Interviewer: The target is an ArnR1-like winged helix-turn-helix domain-containing protein from Clostridium homopropionicum.

Target sequence: MVTELFLNEIYNRISYLAYLYENRTSSINYDKNRISVFNFNLLIKKGYIEVYEDNENKLVTITEKGIEFILSHIEDFKKVS

Starting nanobody, numbered sequentially along the chain: QVQLVESGGGSVQAGGSLRLSCAASGYTFSIPLMGWFRQAPGKEREGVAALRTDDGTTYYADSVKGRFTVSLDNAKNTVYLQMNSLKPEDTALYYCAALADDDDDSDDLILTLYWGQGTQVTVSA

Predicted structure:
Amino acid sequence: MVTELFLNEIYNRISYLAYLYENRTSSINYDKNRISVFNFNLLIKKGYIEVYEDNENKLVTITEKGIEFILSHIEDFKKVS
Amino acid sequence: QVQLVESGGGSVQAGGSLRLSCAASGYTFSIPLMGWFRQAPGKEREGVAALRTDDGTTYYADSVKGRFTVSLDNAKNTVYLQMNSLKPEDTALYYCAALADDDDDSDDLILTLYWGQGTQVTVSA
Repeated sequence: MVTELFLNEIYNRISYLAYLYENRTSSINYDKNRISVFNFNLLIKKGYIEVYEDNENKLVTITEKGIEFILSHIEDFKKVS
Repeated sequence: QVQLVESGGGSVQAGGSLRLSCAASGYTFSIPLMGWFRQAPGKEREGVAALRTDDGTTYYADSVKGRFTVSLDNAKNTVYLQMNSLKPEDTALYYCAALADDDDDSDDLILTLYWGQGTQVTVSA
């Protein structure tokens, strides 16, 4: 639904960054179902994530800036779960 | 701040057509998603159509698919809603909506939702 599209897009950047933080010790391929191309490229541009590409992989790693962002806001996330 | 100005509303007979416009202005770095919502009296506001500004992907509510077309003029930051084969149940106040980056929200990562004031569409039987 269009309404759900708007709601999901509002939080898409922060929810994706939190997902990468929770999985920061794992190899994560880019998944277009988890984040829009626009938001993904924005996180790269702002320095929150890095991308390593080889032949058929597009691996995504949260940066130190991204980790610091999540940790500084962790108080705000305690009540979500 | 982003401002959205709708135009093109009016009254038509069933089966008729209208074209709504929404011009976005203000200081912004990007508007990744734009779209249209509507609200009929006594009903909740519902999403009608949306468009991603980076690749042009469009989305529609089932009730308007095949009758409504959303489009974008990037040069004018203006989104359009072409409404064909209008029905009385399309009668509503139509709102433009935009999700935009603010200059001052670099450490918040949450997009800001902006609304227009609405334009009335009335479809008579």

Designer: All structures and outcomes here are computed predictions, untested by experiment.

Interviewer: What does L109V do in the binder's CDR3?

Designer: It is predicted to bind worse. Leu109 rests against the target's Arg13, Leu43, Tyr48 and Phe69, while the valine variant has no reliable binding arrangement. The shorter side chain may not reach far enough into this largely hydrophobic patch. The starting design stays the parent.

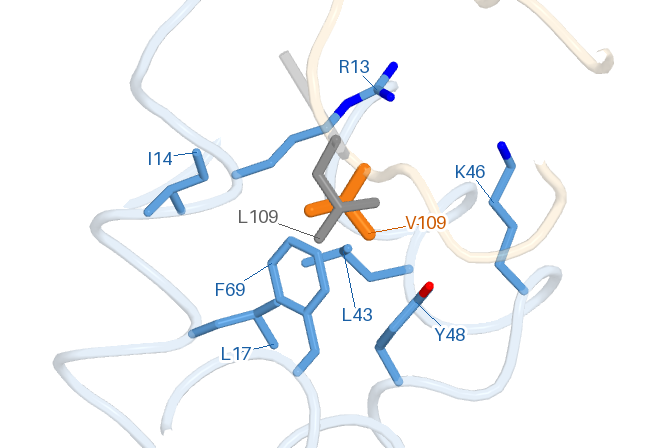
L109V near target Arg13, Leu43, Tyr48 and Phe69, with the old side chain gray, the new one orange and target residues blue. These views use one predicted model apiece and draw its polar contacts as dashes; the text goes by what most predictions agree on, which may be fewer bonds.

Interviewer: And L99V with D108N, both in CDR3?

Designer: These are expected to enhance affinity, so the variant becomes the parent. Val99 keeps leucine's contacts with target Phe6, Glu9 and Ile10, and position 108 makes no lasting contact either way. Binder Pro32 gains target Glu9, and Leu113 gains Ile10. Valine may let its neighbours sit closer, though neither swap is isolated.

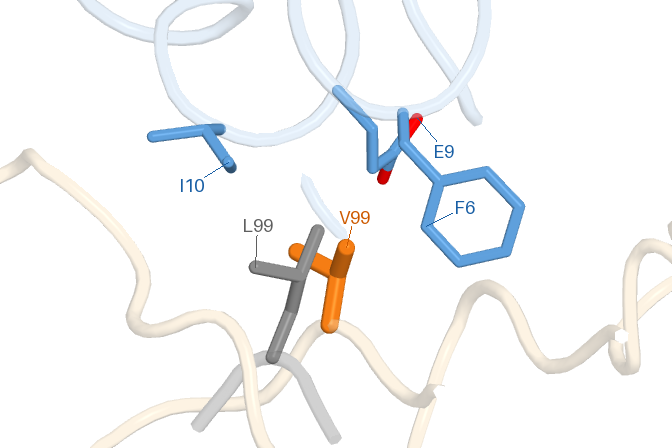
L99V beside target Phe6, Glu9 and Ile10.

Interviewer: What about G35M in CDR1 with L111Q in CDR3?

Designer: The pair is predicted to bind far worse, and the parent stays. Binder Gly35 grazes target Phe6, while Leu111 lies against Arg13 and makes a backbone-to-backbone hydrogen bond with Ile10. The variant cannot be placed with confidence. Methionine might crowd Phe6, or glutamine might be too polar for its site.

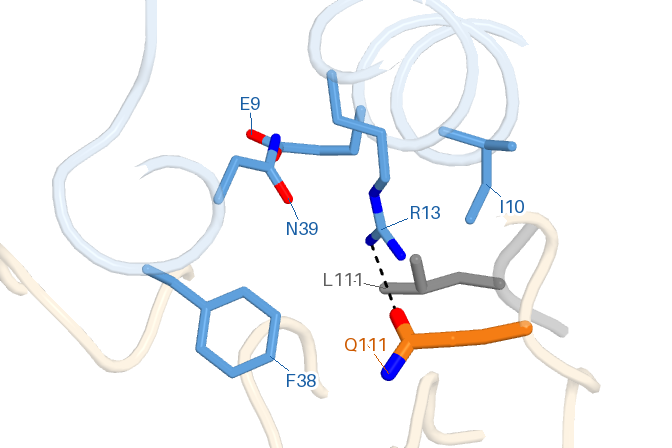
L111Q near target Glu9, Ile10 and Arg13.

Interviewer: How do R52D, S106D and I110T fare?

Designer: A large drop in affinity is expected, so they are discarded. In CDR2, Arg52 loses its salt bridge to target Glu9, which aspartate could repel. In CDR3, Asp106 gains a salt bridge to target Lys65 and a backbone hydrogen bond to Tyr48, and Thr110 keeps Tyr11 while adding Ile14. New contacts evidently need not improve a design.

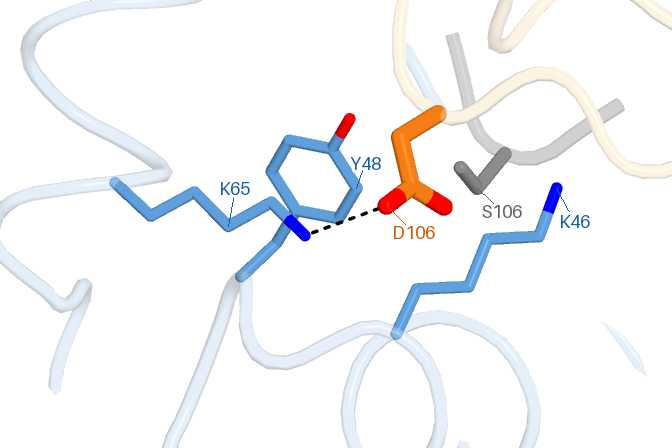
S106D with target Lys46, Tyr48 and Lys65.

Interviewer: What happens with S30G in CDR1?

Designer: It is predicted to bind better and gives the new parent. Serine and glycine both just brush target Phe38, so local contacts don't explain it. Over in CDR3, Asp107 gains a hydrogen bond to target Tyr48, and Asn108 bonds to Arg13 and Lys46, although Leu109 and Leu113 lose some packing. Glycine's flexibility may let the binder settle differently.

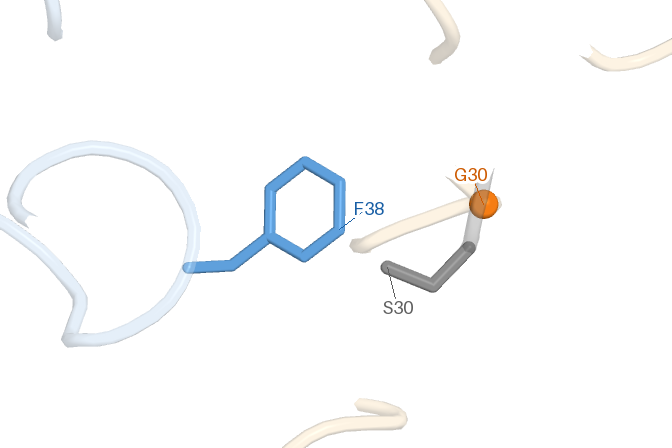
S30G next to target Phe38.

Interviewer: Suppose we combine P32T, D101L and L109F?

Designer: That variant is predicted to bind much worse and is set aside. Binder Thr32 adds a hydrogen bond to target Glu9, and Phe109 touches more of the target than leucine does. But Leu101 trades aspartate's salt bridge with target Arg13 for packing against Phe38 and Leu42. Losing that charge pair may outweigh the gains.

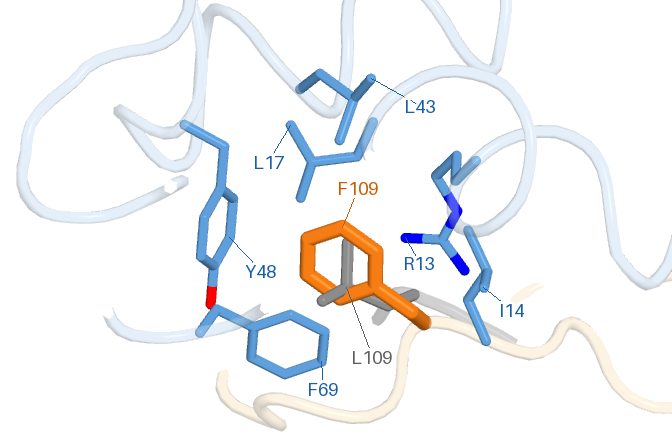
L109F among target Arg13, Ile14, Leu17, Leu43, Tyr48 and Phe69.

Interviewer: And L109R with L111Y?

Designer: They are expected to reduce affinity sharply, so the parent stands. The binder shifts position. Arg109 gives up target Leu17, Tyr48 and Phe69 and only skims Arg13. Tyr111 lies against target Ile14 and Phe69, without the backbone bond to Ile10, and binder Asp101 loses its salt bridge. A positive charge probably suits this hydrophobic patch beside Arg13 poorly.

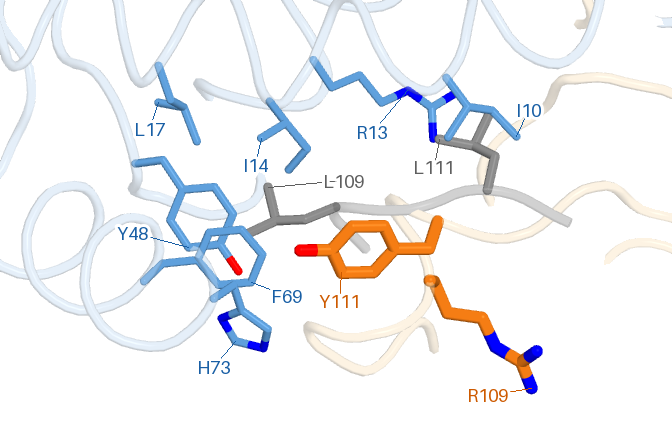
L111Y and L109R near target Ile10, Arg13, Ile14, Leu17, Tyr48 and Phe69.

Interviewer: What comes of F29M, L33D and D107Q?

Designer: This set is predicted to bind far worse and is not kept. In the parent, Phe29 touches target Leu42, Leu33 covers Leu5, Phe6 and Glu9, and Asp107 hydrogen-bonds to Tyr48. No dependable complex emerges for the variant. Asp33 is a plausible cause, putting a negative charge against hydrophobic residues and a glutamate.

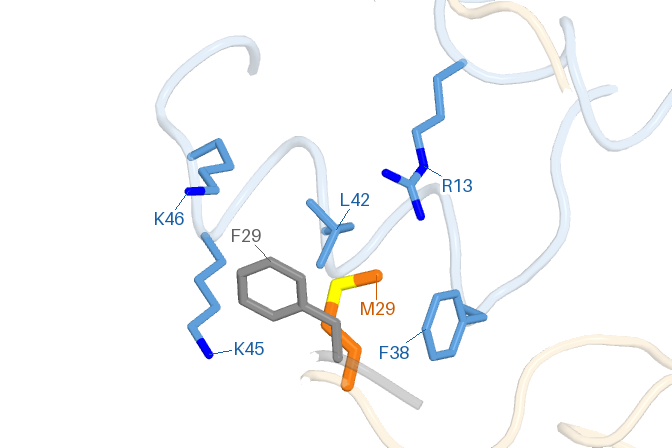
F29M near target Phe38, Leu42 and Lys45, with the variant laid onto the earlier design's pose.

Interviewer: How about L109M with L111F?

Designer: Expected affinity is greatly reduced, and the parent is unchanged. The leucines engage target Leu17, Tyr48 and Phe69 from position 109, and Ile10 and Arg13 from 111, but the variant's placement is uncertain. Both replacements are hydrophobic, which suggests that shape matters too.

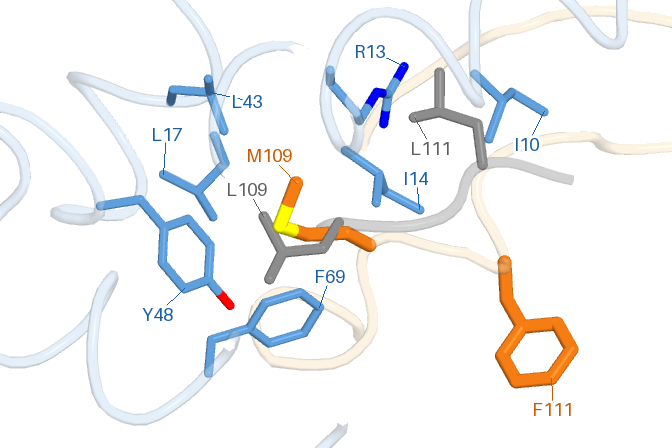
L109M and L111F near target Ile10, Arg13, Leu17, Tyr48 and Phe69.

Interviewer: What do L33I, V99G and L113T do?

Designer: Together they are predicted to bind much worse, so none carries forward. Binder Ile33 loses target Leu5. Gly99 and Thr113 only graze target Phe6 and Ile10, where Val99 packs against both and Leu113 against Phe6. Binder Ala50 loses Phe6 as well. The likely cost is thinner hydrophobic cover over this target helix.

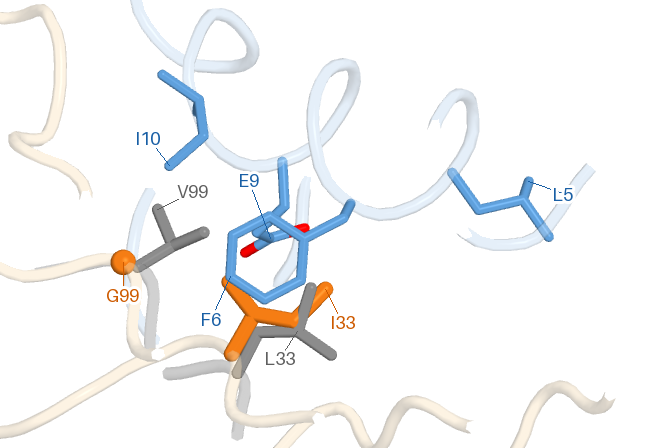
L33I and V99G with target Leu5, Phe6, Glu9 and Ile10.

Interviewer: And G30L, V99F and L109V together?

Designer: The variant is predicted to bind far worse, leaving the parent in place. It has no trustworthy docked arrangement. Phenylalanine may be too bulky for Val99's spot against target Phe6, Glu9 and Ile10, but Leu30 could also disturb the loop by Phe38, and L109V is already unfavorable alone.

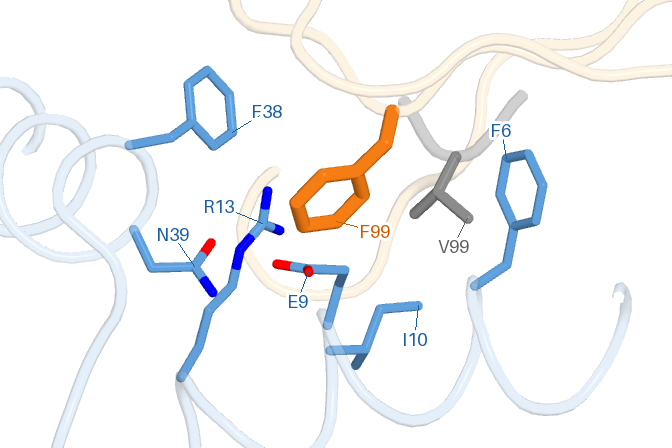
V99F near target Phe6, Glu9, Ile10 and Arg13.

Interviewer: Where do R52L, D107H and L109G lead?

Designer: They are expected to reduce affinity and are dropped. Binder Leu52 lacks the salt bridge to target Glu9, His107 lacks the hydrogen bonds to Tyr48, and Gly109 leaves its hydrophobic patch. The binder moves, also separating its Asp101 from target Arg13. Any of these losses could contribute.

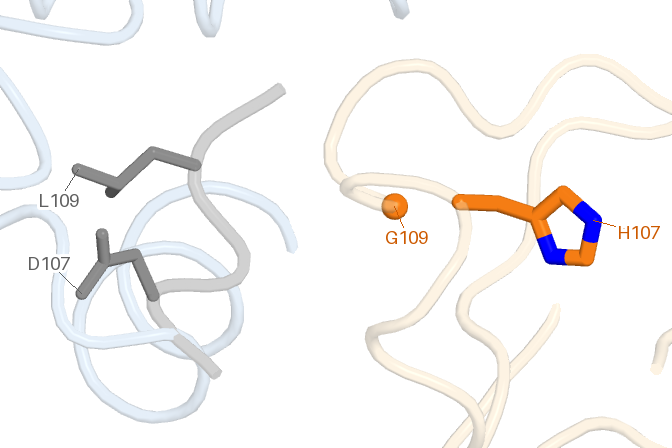
D107H and L109G, with the old binder laid onto the new pose and no target residue close enough to draw.

Interviewer: What about R52D, D54S and L111S?

Designer: These are predicted to bind much worse, and the parent remains. None of the new residues holds a stable contact. Gone are Arg52's salt bridge to target Glu9, Asp54's hydrogen bonding to the backbone of Val37 and Phe38, and Leu111's hold on Ile10 and Arg13. CDR2 and CDR3 appear to loosen together.

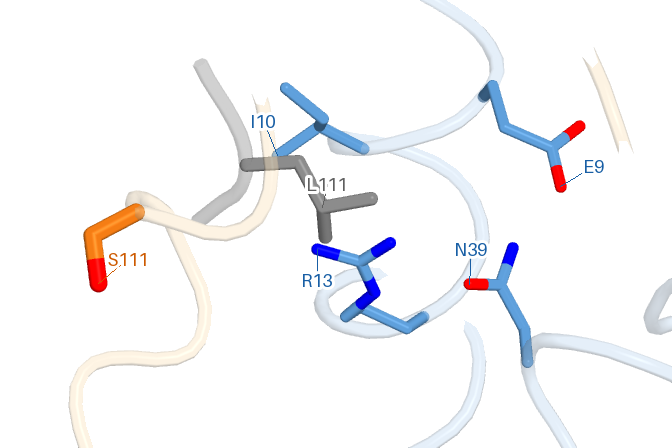
L111S near target Glu9, Ile10, Arg13 and Asn39.

Interviewer: What does N108D do by itself?

Designer: It is predicted to bind about as well, so the parent keeps asparagine. Asn108's hydrogen bonds to target Arg13 and Lys46 give way to glancing contact with Ile14 and Phe69, and binder Asp107 loses its backbone bond to Tyr48. Those bonds seem dispensable. This hints that L99V drove the earlier paired gain, though in a different background.

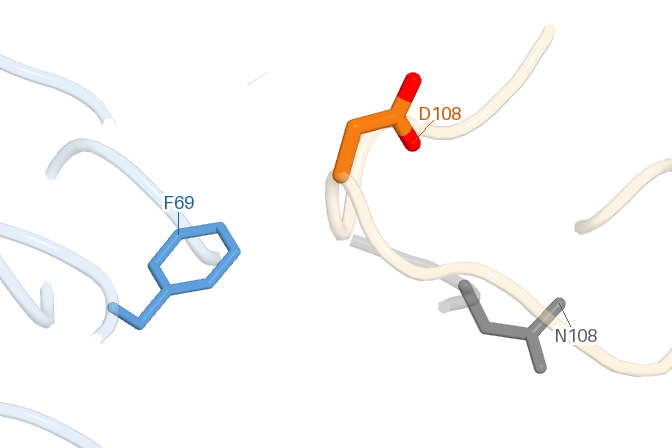
N108D near target Phe69, with the old binder laid onto the new pose.

Interviewer: How do S106N, L111R and L113G fare?

Designer: They are expected to reduce affinity greatly and are not retained. Position 106 stays at the fringe, near target Lys46. Binder Arg111 loses Ile10 and Arg13, Gly113 loses Phe6, and Asp101's salt bridge breaks. Repulsion from target Arg13 and the missing hydrophobic side chains may both matter.

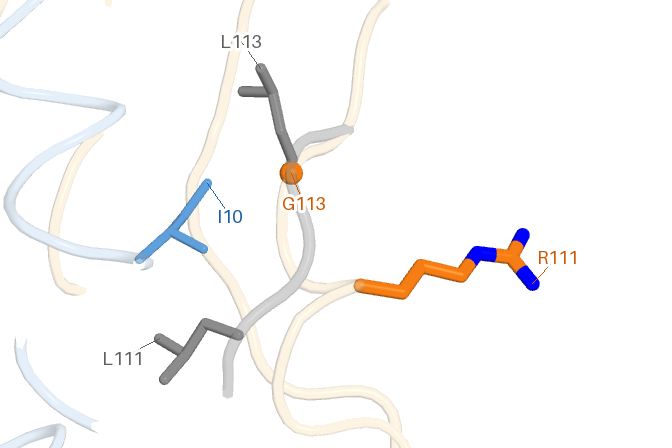
L111R and L113G near target Ile10, with the old binder laid onto the new pose.

Interviewer: And F29W, Y59W and N108D?

Designer: This variant is predicted to bind better and becomes the parent. Where binder Phe29 touches target Leu42, Trp29 spreads across Phe38, Asn41, Leu42 and Lys45 and hydrogen-bonds to Phe38's backbone, something phenylalanine's ring cannot do. In CDR2, Trp59 keeps target Leu5, Arg52 leaves Glu9 for the backbone of Lys32, and Asp55 gains a salt bridge to Lys32. Asp108 again makes only light contact. Since N108D alone changes little, the tryptophans probably supply the gain, but their shares cannot be separated.

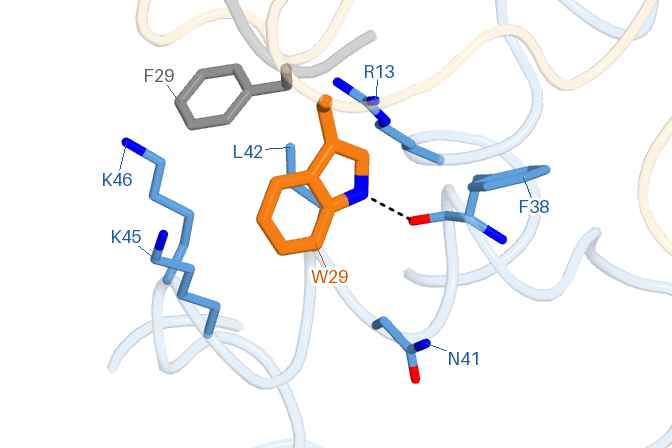
F29W with target Phe38, Asn41, Leu42 and Lys45.

Interviewer: Which design is best overall?

Designer: That one, carrying F29W, S30G, Y59W and L99V, with position 108 back at its original aspartate. It is predicted to bind far better than the start, with a confidently modelled interface.

Its sequence: QVQLVESGGGSVQAGGSLRLSCAASGYTWGIPLMGWFRQAPGKEREGVAALRTDDGTTWYADSVKGRFTVSLDNAKNTVYLQMNSLKPEDTALYYCAAVADDDDDSDDLILTLYWGQGTQVTVSA

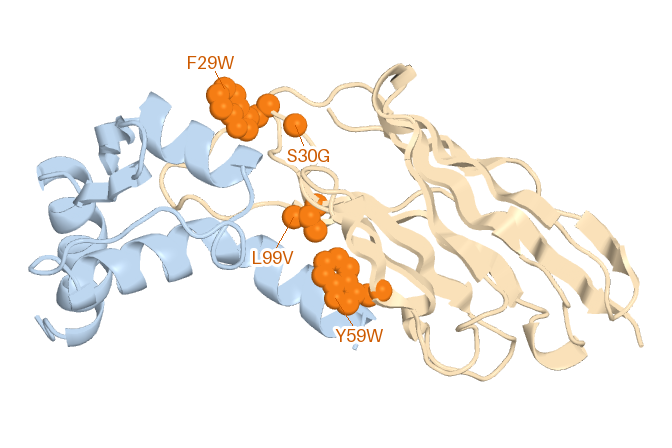
The whole final complex, with the target pale blue, the binder pale orange and side chains that differ from the start as orange spheres.

Interviewer: So what does this target want from a binder?

Designer: The predictions favor close hydrophobic cover over the target helix bearing Leu5, Phe6 and Ile10, supplied by binder Leu33, Phe37, Val99 and Leu113, with a modest side chain at 99. They favor leucine at binder 109, against target Tyr48 and Phe69, and at 111, where the backbone bonds to Ile10. Every variant replacing either is predicted to bind worse, although only L109V is isolated.

In CDR1, they favor a large aromatic hydrogen-bond donor at 29, facing target Phe38 and Leu42, with glycine at 30. Among polar residues, the best design pairs binder Asp101 with target Arg13, Asp105 with Lys46 and Asp55 with Lys32, while Arg52 and Asp54 bond to target backbone. Binder position 108 accepts asparagine or aspartate.

The predictions argue against putting charges on the hydrophobic patches, stripping their cover down to glycine, or trading away Asp101's salt bridge for extra packing. Most of that evidence comes from combined swaps, so it is firmer for the pattern than for any single residue.